User: The surface this antibody Fv covers on YffB, a protein from Gammaproteobacteria, is made of short helical stretches and neighbouring loops. What does it offer a binder?

Target sequence: MTTTLYGIKNCDTVKKARKWLEENTIDYTFHDFRVDGINADMITGWLQQQPVEKLVNKRSTTWKQLSDDDKNNLSDTSAISLCVAHETLVKRPVLDHNGDIHLGFKAADYTAIFGK

Starting design: VH: QVQLVESGGGVVRPGRSLRLSCAASGFYNEFAQMNWVRQAPGKGLEWVAYIWLLFGTIYYRDSVKGRFTISRDDSKNTLYLQMNSLRTEDTAVYYCARYDGPDDYYDPGSKYSAVWGLGTTVTVSS VL: DIVMTQSPLSLSVTPGEPASISCRSSQSLVINGSYTDLDWYLQKPGHSPQLLIYLVSNRASGVPDRFSGSGSGTEYTLKISRVEAEDVGVYYCMQSTSDPYTFGQGTKLEIK

Backbone model:
């Protein structure tokens, strides 16, 4: 059984997810995109379970500053390039729990995932 | 707490140059957008230009494009507006404004804030 | 450029009564189905503008709950449920959904 949480250490939703995991005594590895890296294989793998519309956070400040061409032509292929170039586009945190990919954090969702 | 202080305003003749400064204090936010907004005497607000700090992306309103240049000095936490070829219609109070947008605009706990300086006055007259 | 048109341009209100300010955009502020960056600012006499409402309907920190925003497409409204003396000033809507960013002309609110 493996649990990896991906994100950026100082992101508010990532901090909330980490706090929840620790309070509930869940063993997990934290992968910080800015320390441990982000690459195309990670994004490609996540897109096999999660649609591009969920993985790329169109409600983010990073999305707001993308060009119109990038916004209008978003695809699985361009999402990989964009997220690798701009890690803050990824809907955070990404939870890999026993190979199942979950995006974002809500305490109720984590309670259901971990049987708490 | 973020605070912004503008300086560098003054009275100049048309065709001359001025450089405005916006000194920022408080925490750094790489996702912030810095803006210049002006207000002519007795008139409303007019957006002039912005820079996104993360990518360095800059946009100018058409009436100042080619005459005004944004730059920054990260070591001094200061934003600049170089204003060349000044015209009488550039006469205004110039505000520096910082927008801190949320990571996700609609998630619970997301925060959005805007901080404005006190402004610096530019008068262009013959 | 997106033109923002405010109505009314001047408003005189008895304290305790409601006020409503509208803002119309020359084209839809919803771009790519993603977001609507429509803000409301108050500029009190002798002061810099201060943020009241962001993203159409969200109150900024410290803004009383008597202020509310609504709207979609090309029509947006700021409402003050019970006007107080401290609400005097000029109200601006601003769109930052599309470059260049544009403000409405302003609405002056006075107490009578």
């Amino acid at each position: 059984m493996t649990t990896t949480l991906y994100g950026i250490k100082n992101c508010d939703t990532v901090k909330k997810a980490r706090k929840w995991l620790e309070e509930n005594t869940i063993d997990y590895t934290f992968h910080d995109f800015r320390v441990d890296g982000i690459n195309a294989d990670m994004i490609t793998g996540w897109l096999q379970q999660q649609p591009v519309e969920k993985l790329v956070n169109k409600r983010s400040t990073t999305w707001k500053q993308l060009s119109d061409d990038d916004k209008n032509n978003l695809s699985d292929t361009s999402a990989i390039s964009l997220c690798v170039a701009h890690e803050t586009l990824v809907k955070r945190p990404v939870l890999d729990h026993n190979g199942d990919i979950h995006l974002g954090f809500k305490a109720a969702d984590y309670t259901a995932i971990f049987g708490k | 707490q973020v605070q912004l202080v503008e300086s560098g305003g003054g009275v100049v003749r048309p065709g001359r140059s001025l450089r405005l400064s916006c000194a920022a204090s408080g925490f750094y936010n790489e996702f912030a957008q810095m803006n210049w907004v002006r207000q002519a005497p007795g008139k409303g607000l007019e957006w002039v230009a912005y820079i996104w700090l993360l990518f360095g992306t800059i946009y100018y309103r058409d009436s100042v494009k080619g005459r005004f240049t944004i730059s920054r000095d990260d070591s001094k936490n200061t934003l600049y507006l170089q204003m060349n070829s000044l015209r009488t219609e550039d006469t205004a109070v110039y505000y520096c404004a910082r927008y801190d947008g949320p990571d996700d605009y609609y998630d619970p706990g997301s925060k959005y804030s805007a901080v404005w300086g006190l402004g610096t006055t530019v008068t262009v007259s013959s | 450029d997106i033109v923002m048109t405010q109505s009314p341009l001047s408003l005189s209100v008895t304290p305790g009564e409601p006020a409503s300010i509208s803002c119309r955009s020359s084209q839809s502020l919803v771009i790519n189905g993603s977001y609507t960056d429509l803000d409301w600012y108050l500029q009190k006499p002798g002061h810099s503008p201060q943020l009241l409402i962001y993203l159409v309907s969200n109150r900024a920190s410290g803004v009383p709950d008597r202020f509310s925003g609504s709207g979609s497409g090309t029509e947006y409204t700021l409402k003050i449920s019970r006007v107080e003396a401290e609400d005097v000033g000029v109200y601006y809507c601003m769109q930052s959904t599309s470059d260049p960013y544009t403000f409405g002309q302003g609405t002056k609110l006075e107490i009578k």

Expert: The patch is polar and rich in positive charge. Target Thr61, Lys64 and Gln65 lie on a helix, with Arg34, Arg59, Lys91 and Arg92 also in the footprint. Every structure and every shift in binding described here is a prediction rather than a measurement. Residues are numbered sequentially along each chain, not by an antibody scheme.

User: What happens in the first round, changing heavy-chain glutamate 30 to tryptophan?

Expert: Glu30, in CDR-H1, forms a salt bridge with target Arg34. The variant ranks lower than the start, which remains the running best. It has no reliable pose, but losing the charge pair is a plausible cause.

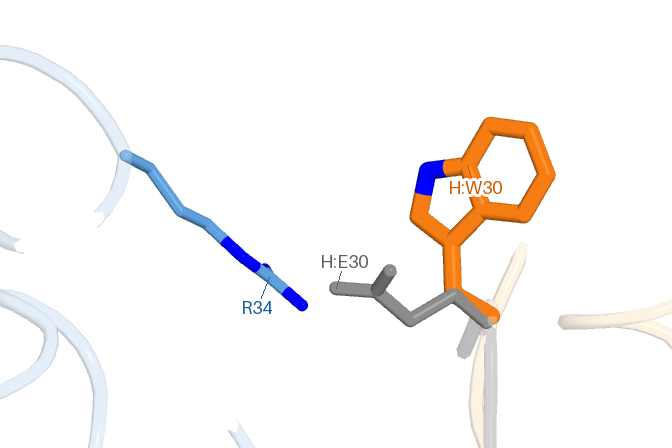
Heavy-chain glutamate 30 to tryptophan, overlaid on the earlier pose, with the old side chain gray, the new one orange and target Arg34 blue. These views use one predicted model apiece and draw its polar contacts as dashes; the text goes by what most predictions agree on, which may be fewer bonds.

User: And heavy-chain aspartate 104 to tryptophan?

Expert: This CDR-H3 aspartate hydrogen-bonds to target Asn57 and pairs with target Lys91. The change ranks lower and is dropped. The new placement is uncertain; a bulky ring may fit poorly among these polar groups.

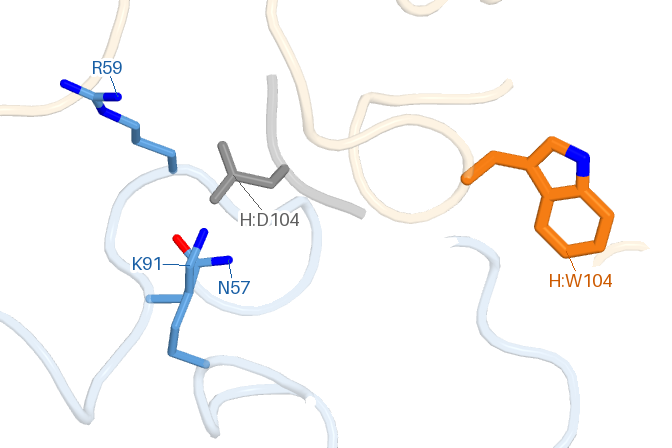
Heavy-chain aspartate 104 to tryptophan, overlaid on the earlier pose, with target Asn57, Arg59 and Lys91.

User: How about heavy-chain glycine 109 to tyrosine?

Expert: Gly109, in CDR-H3, only grazes target Asp12 and Lys16. The variant ranks about level with the running best, so glycine stays. Tyrosine lies against target Asp12, Thr13, Lys16 and Phe105, and heavy-chain Leu54 meets target Gln65, but light-chain Ser96 loses a hydrogen bond to target Lys64. The gains and the loss may cancel.

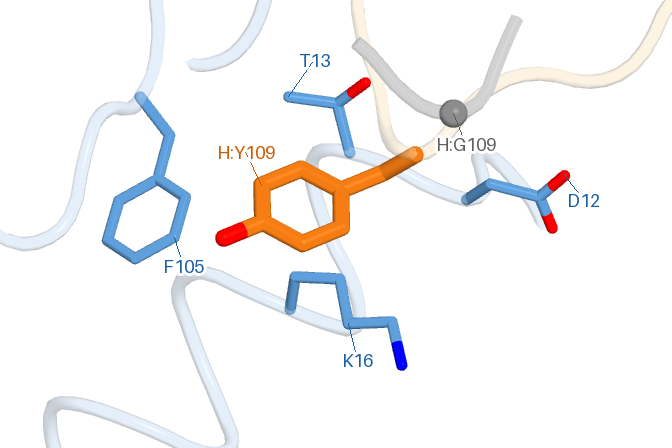
Heavy-chain glycine 109 to tyrosine, with target Asp12, Thr13, Lys16 and Phe105.

User: What does heavy-chain tyrosine 106 to proline do?

Expert: Tyr106, also in CDR-H3, rests against target Arg59. With proline the design ranks lower and is set aside. No dependable pose emerges, though removing a ring that can lie along arginine's flat charged group probably matters.

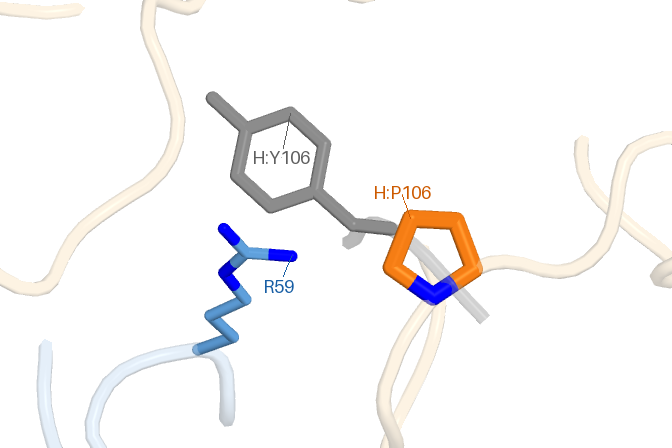
Heavy-chain tyrosine 106 to proline, with target Arg59.

User: Next door, what about heavy-chain tyrosine 105 to serine?

Expert: The backbone of Tyr105 hydrogen-bonds to that of target Arg59. Serine ranks lower, so tyrosine is retained. The pose is unresolved, and since serine could make the same backbone bond, that contact doesn't explain the result.

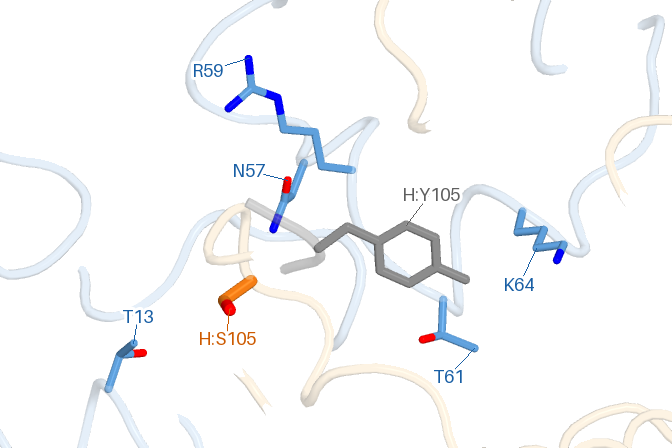
Heavy-chain tyrosine 105 to serine, overlaid on the earlier pose, with target Asn57, Arg59, Thr61 and Lys64.

User: And heavy-chain tyrosine 106 to tryptophan?

Expert: This replaces the ring beside target Arg59 with a larger one. It ranks lower and is not kept. The geometry is uncertain, but together with proline it suggests that tyrosine's particular size and shape matter, and that being aromatic is not enough.

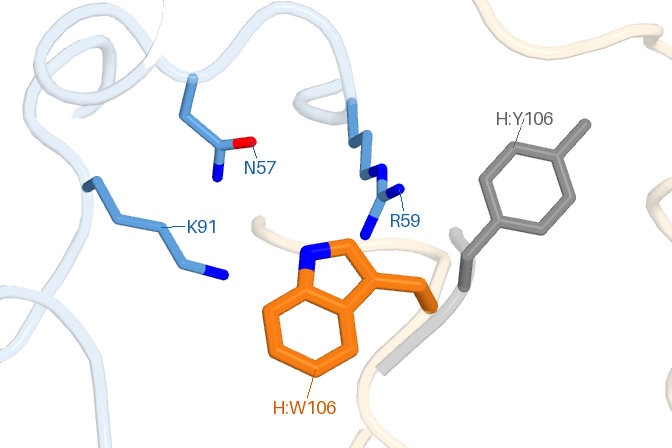
Heavy-chain tyrosine 106 to tryptophan, with target Asn57, Arg59 and Lys91.

User: What comes of heavy-chain aspartate 104 to arginine?

Expert: That reverses the charge facing target Asn57 and Lys91. The ranking is essentially unchanged, and aspartate stays. The pose shifts, putting arginine near the like charge of target Lys64. Heavy-chain Glu30 and Leu54 gain contacts with target Gln65, while heavy-chain Asp103 and Tyr106 and light-chain Ser96 each lose an interaction. The rearrangement may compensate, which suggests the negative charge at 104 is dispensable.

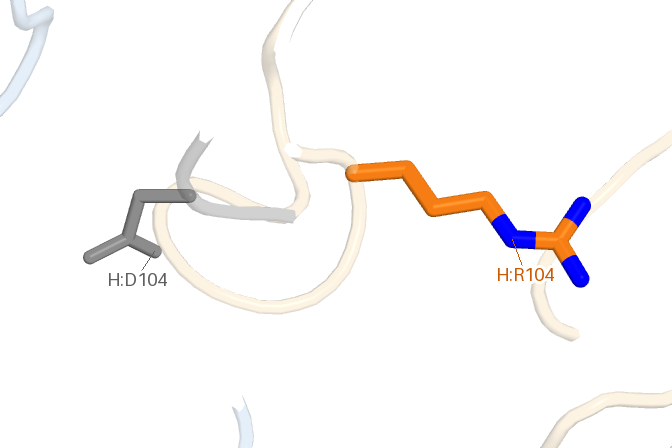
Heavy-chain aspartate 104 to arginine, with the old binder overlaid on the new pose.

User: What about light-chain tyrosine 35 to aspartate?

Expert: Tyr35, in CDR-L1, leans on target Lys64. The variant ranks lower, leaving the start as the running best. Without a trustworthy pose, one can only infer that a possible charge pair does not replace the ring's packing.

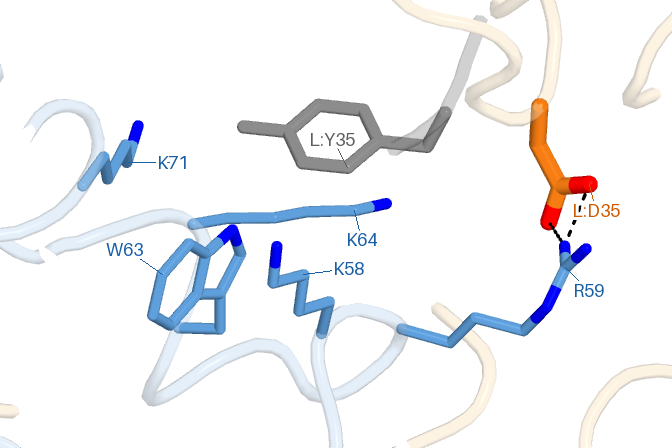
Light-chain tyrosine 35 to aspartate, with target Lys58, Arg59, Trp63, Lys64 and Lys71.

User: And heavy-chain aspartate 107 to serine?

Expert: Asp107, in CDR-H3, makes a salt bridge with target Lys91. Serine ranks higher, and this design becomes the running best. Ser107 merely brushes target Arg59, and heavy-chain Asp104 also loses its bridge to Lys91. However, heavy-chain Tyr105 and Tyr106 now press against target Lys64, and Tyr106 gains a backbone-to-backbone hydrogen bond with Arg59. The small neutral residue may let the loop settle more favorably.

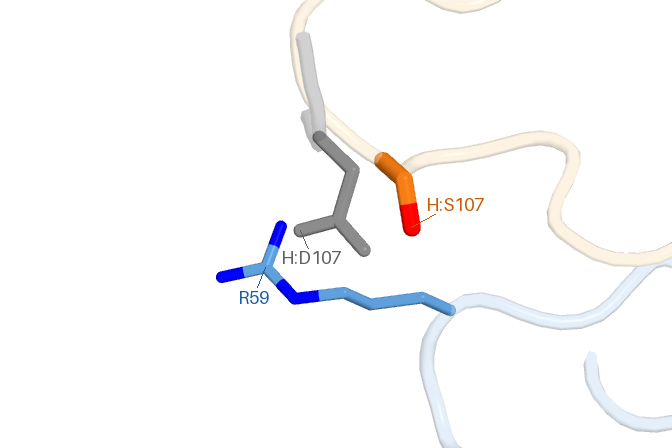
Heavy-chain aspartate 107 to serine, with target Arg59 and the old binder overlaid on the new pose.

User: On that design, what does heavy-chain phenylalanine 55 to leucine do?

Expert: Phe55, in CDR-H2, contacts target Thr62, Gln65 and His86 at this stage. The change ranks higher and is carried forward with Ser107. Leucine still meets Gln65 and His86 and adds a backbone hydrogen bond to Gln65. Heavy-chain Thr57 bonds to that glutamine's backbone, and heavy-chain Leu54 reaches target Thr62. Meanwhile heavy-chain Tyr106 leaves target Lys64, and light-chain Asn32 leaves target Asn72. The smaller side chain perhaps lets the loop come within hydrogen-bonding reach of the helix.

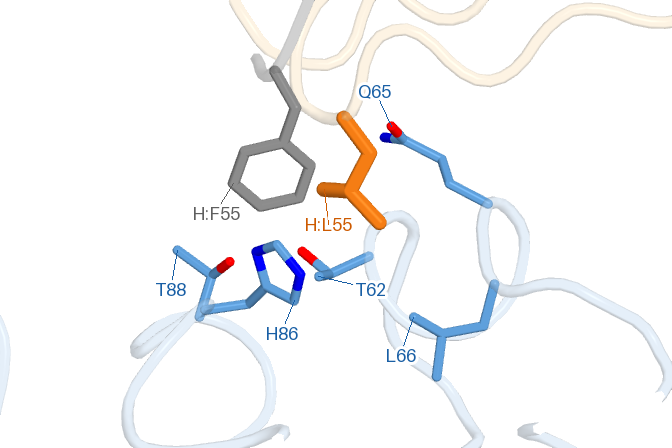
Heavy-chain phenylalanine 55 to leucine, with target Thr62, Gln65, Leu66, His86 and Thr88.

User: How does heavy-chain phenylalanine 31 to methionine fare?

Expert: Phe31, in CDR-H1, sits against target Thr61 and Thr88. Methionine ranks far lower and is discarded. It only skims target Thr61, Thr62, Gln65 and Thr88. Although heavy-chain Leu55 picks up target Leu66, heavy-chain Leu54 loses Thr62, and heavy-chain Pro102 and Asp103 lose backbone hydrogen bonds to Thr61. The rigid ring probably helps seat the neighbouring loops too.

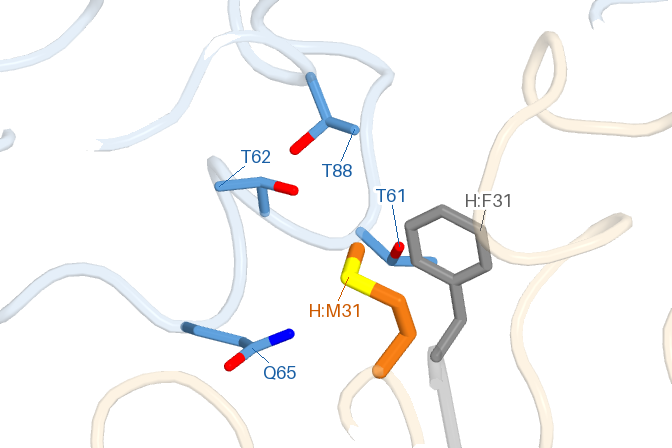
Heavy-chain phenylalanine 31 to methionine, with target Thr61, Thr62, Gln65 and Thr88.

User: What about a round with heavy-chain glycine 101 to tyrosine?

Expert: Gly101, in CDR-H3, has no consistent contact with the target. This variant ranks higher and takes over as the running best. The ring lies against target Thr61 and Lys64, likely filling unused space. That seems to outweigh the loss of three heavy-chain contacts: Leu54 with target Thr62, Thr57 with target Gln65, and one Asp103 backbone hydrogen bond to Thr61.

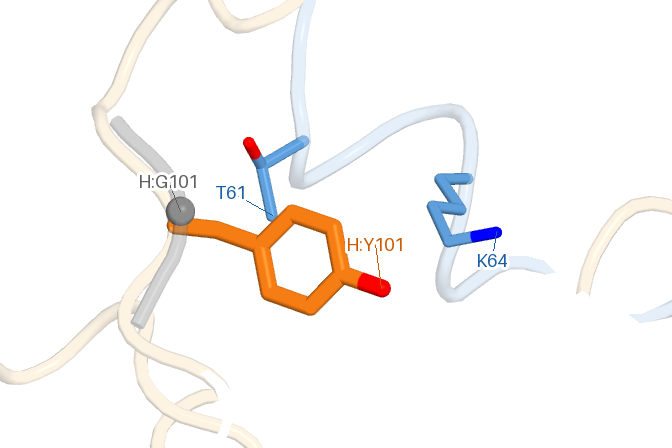
Heavy-chain glycine 101 to tyrosine, with target Thr61 and Lys64.

User: And heavy-chain phenylalanine 31 to proline?

Expert: Phe31 still covers target Thr61 and Thr88. The design ranks far lower with proline, so phenylalanine stays. No pose is reliable, but as with methionine, the missing ring is the likely cause.

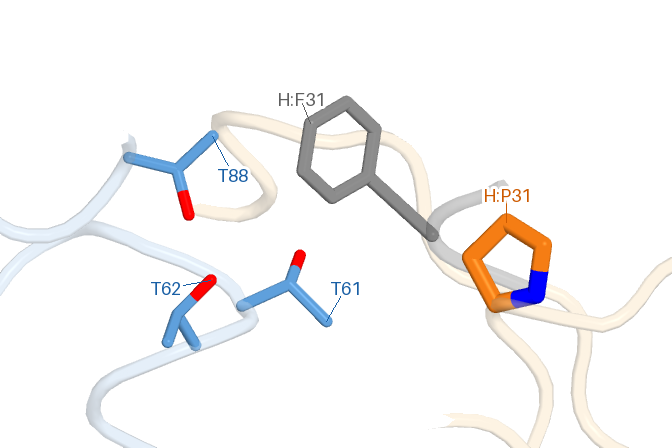
Heavy-chain phenylalanine 31 to proline, with target Thr61, Thr62 and Thr88.

User: What happens with heavy-chain tryptophan 52 to glutamate?

Expert: Trp52, in CDR-H2, spans target Thr61, Lys64 and Gln65. The variant ranks far lower and is not adopted. The antibody takes a different pose, with glutamate touching target Lys15 and forming a salt bridge to it. The broad ring apparently helps hold the binder on the helix.

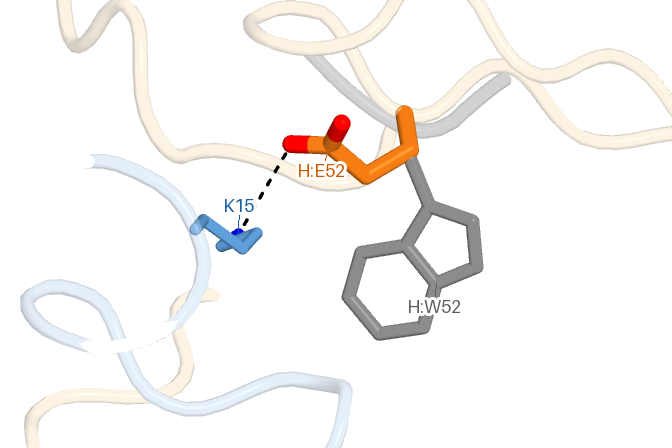
Heavy-chain tryptophan 52 to glutamate, with target Lys15 and the old binder overlaid on the new pose.

User: Which design is best overall?

Expert: It combines three heavy-chain changes: aspartate 107 to serine, phenylalanine 55 to leucine and glycine 101 to tyrosine. It ranks far higher than the start, and its interface is predicted with confidence.

Final design: VH: QVQLVESGGGVVRPGRSLRLSCAASGFYNEFAQMNWVRQAPGKGLEWVAYIWLLLGTIYYRDSVKGRFTISRDDSKNTLYLQMNSLRTEDTAVYYCARYDYPDDYYSPGSKYSAVWGLGTTVTVSS VL: DIVMTQSPLSLSVTPGEPASISCRSSQSLVINGSYTDLDWYLQKPGHSPQLLIYLVSNRASGVPDRFSGSGSGTEYTLKISRVEAEDVGVYYCMQSTSDPYTFGQGTKLEIK

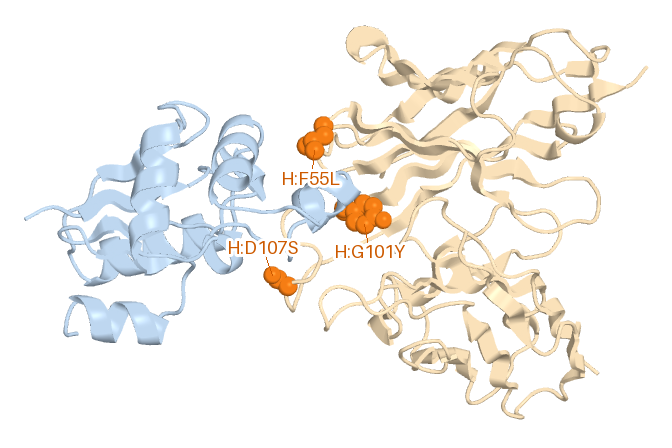
The whole final complex, with the target pale blue, the binder pale orange and the side chains that differ from the start as orange spheres.

User: So what does this target want from a binder?

Expert: The predictions favor aromatic rings at heavy-chain 31, 52 and 101, gathered around the helix bearing target Thr61, Lys64 and Gln65. They prefer leucine to phenylalanine at heavy-chain 55, and serine to aspartate at heavy-chain 107. They also favor tyrosines at heavy-chain 105 and 106 and light-chain 35, all of which engage target Arg59 in the final model.

Acidic side chains supply specific pairs: heavy-chain Glu30 with target Arg34, heavy-chain Asp103 with target Arg92, and light-chain Asp37 with target Lys64, though only the first is probed by a change. Despite the target's positive charge, the predictions argue against trading packing rings for acids. They also disfavor tryptophan at heavy-chain 30, 104 or 106 and, most strongly, giving up the rings of heavy-chain Phe31 and Trp52.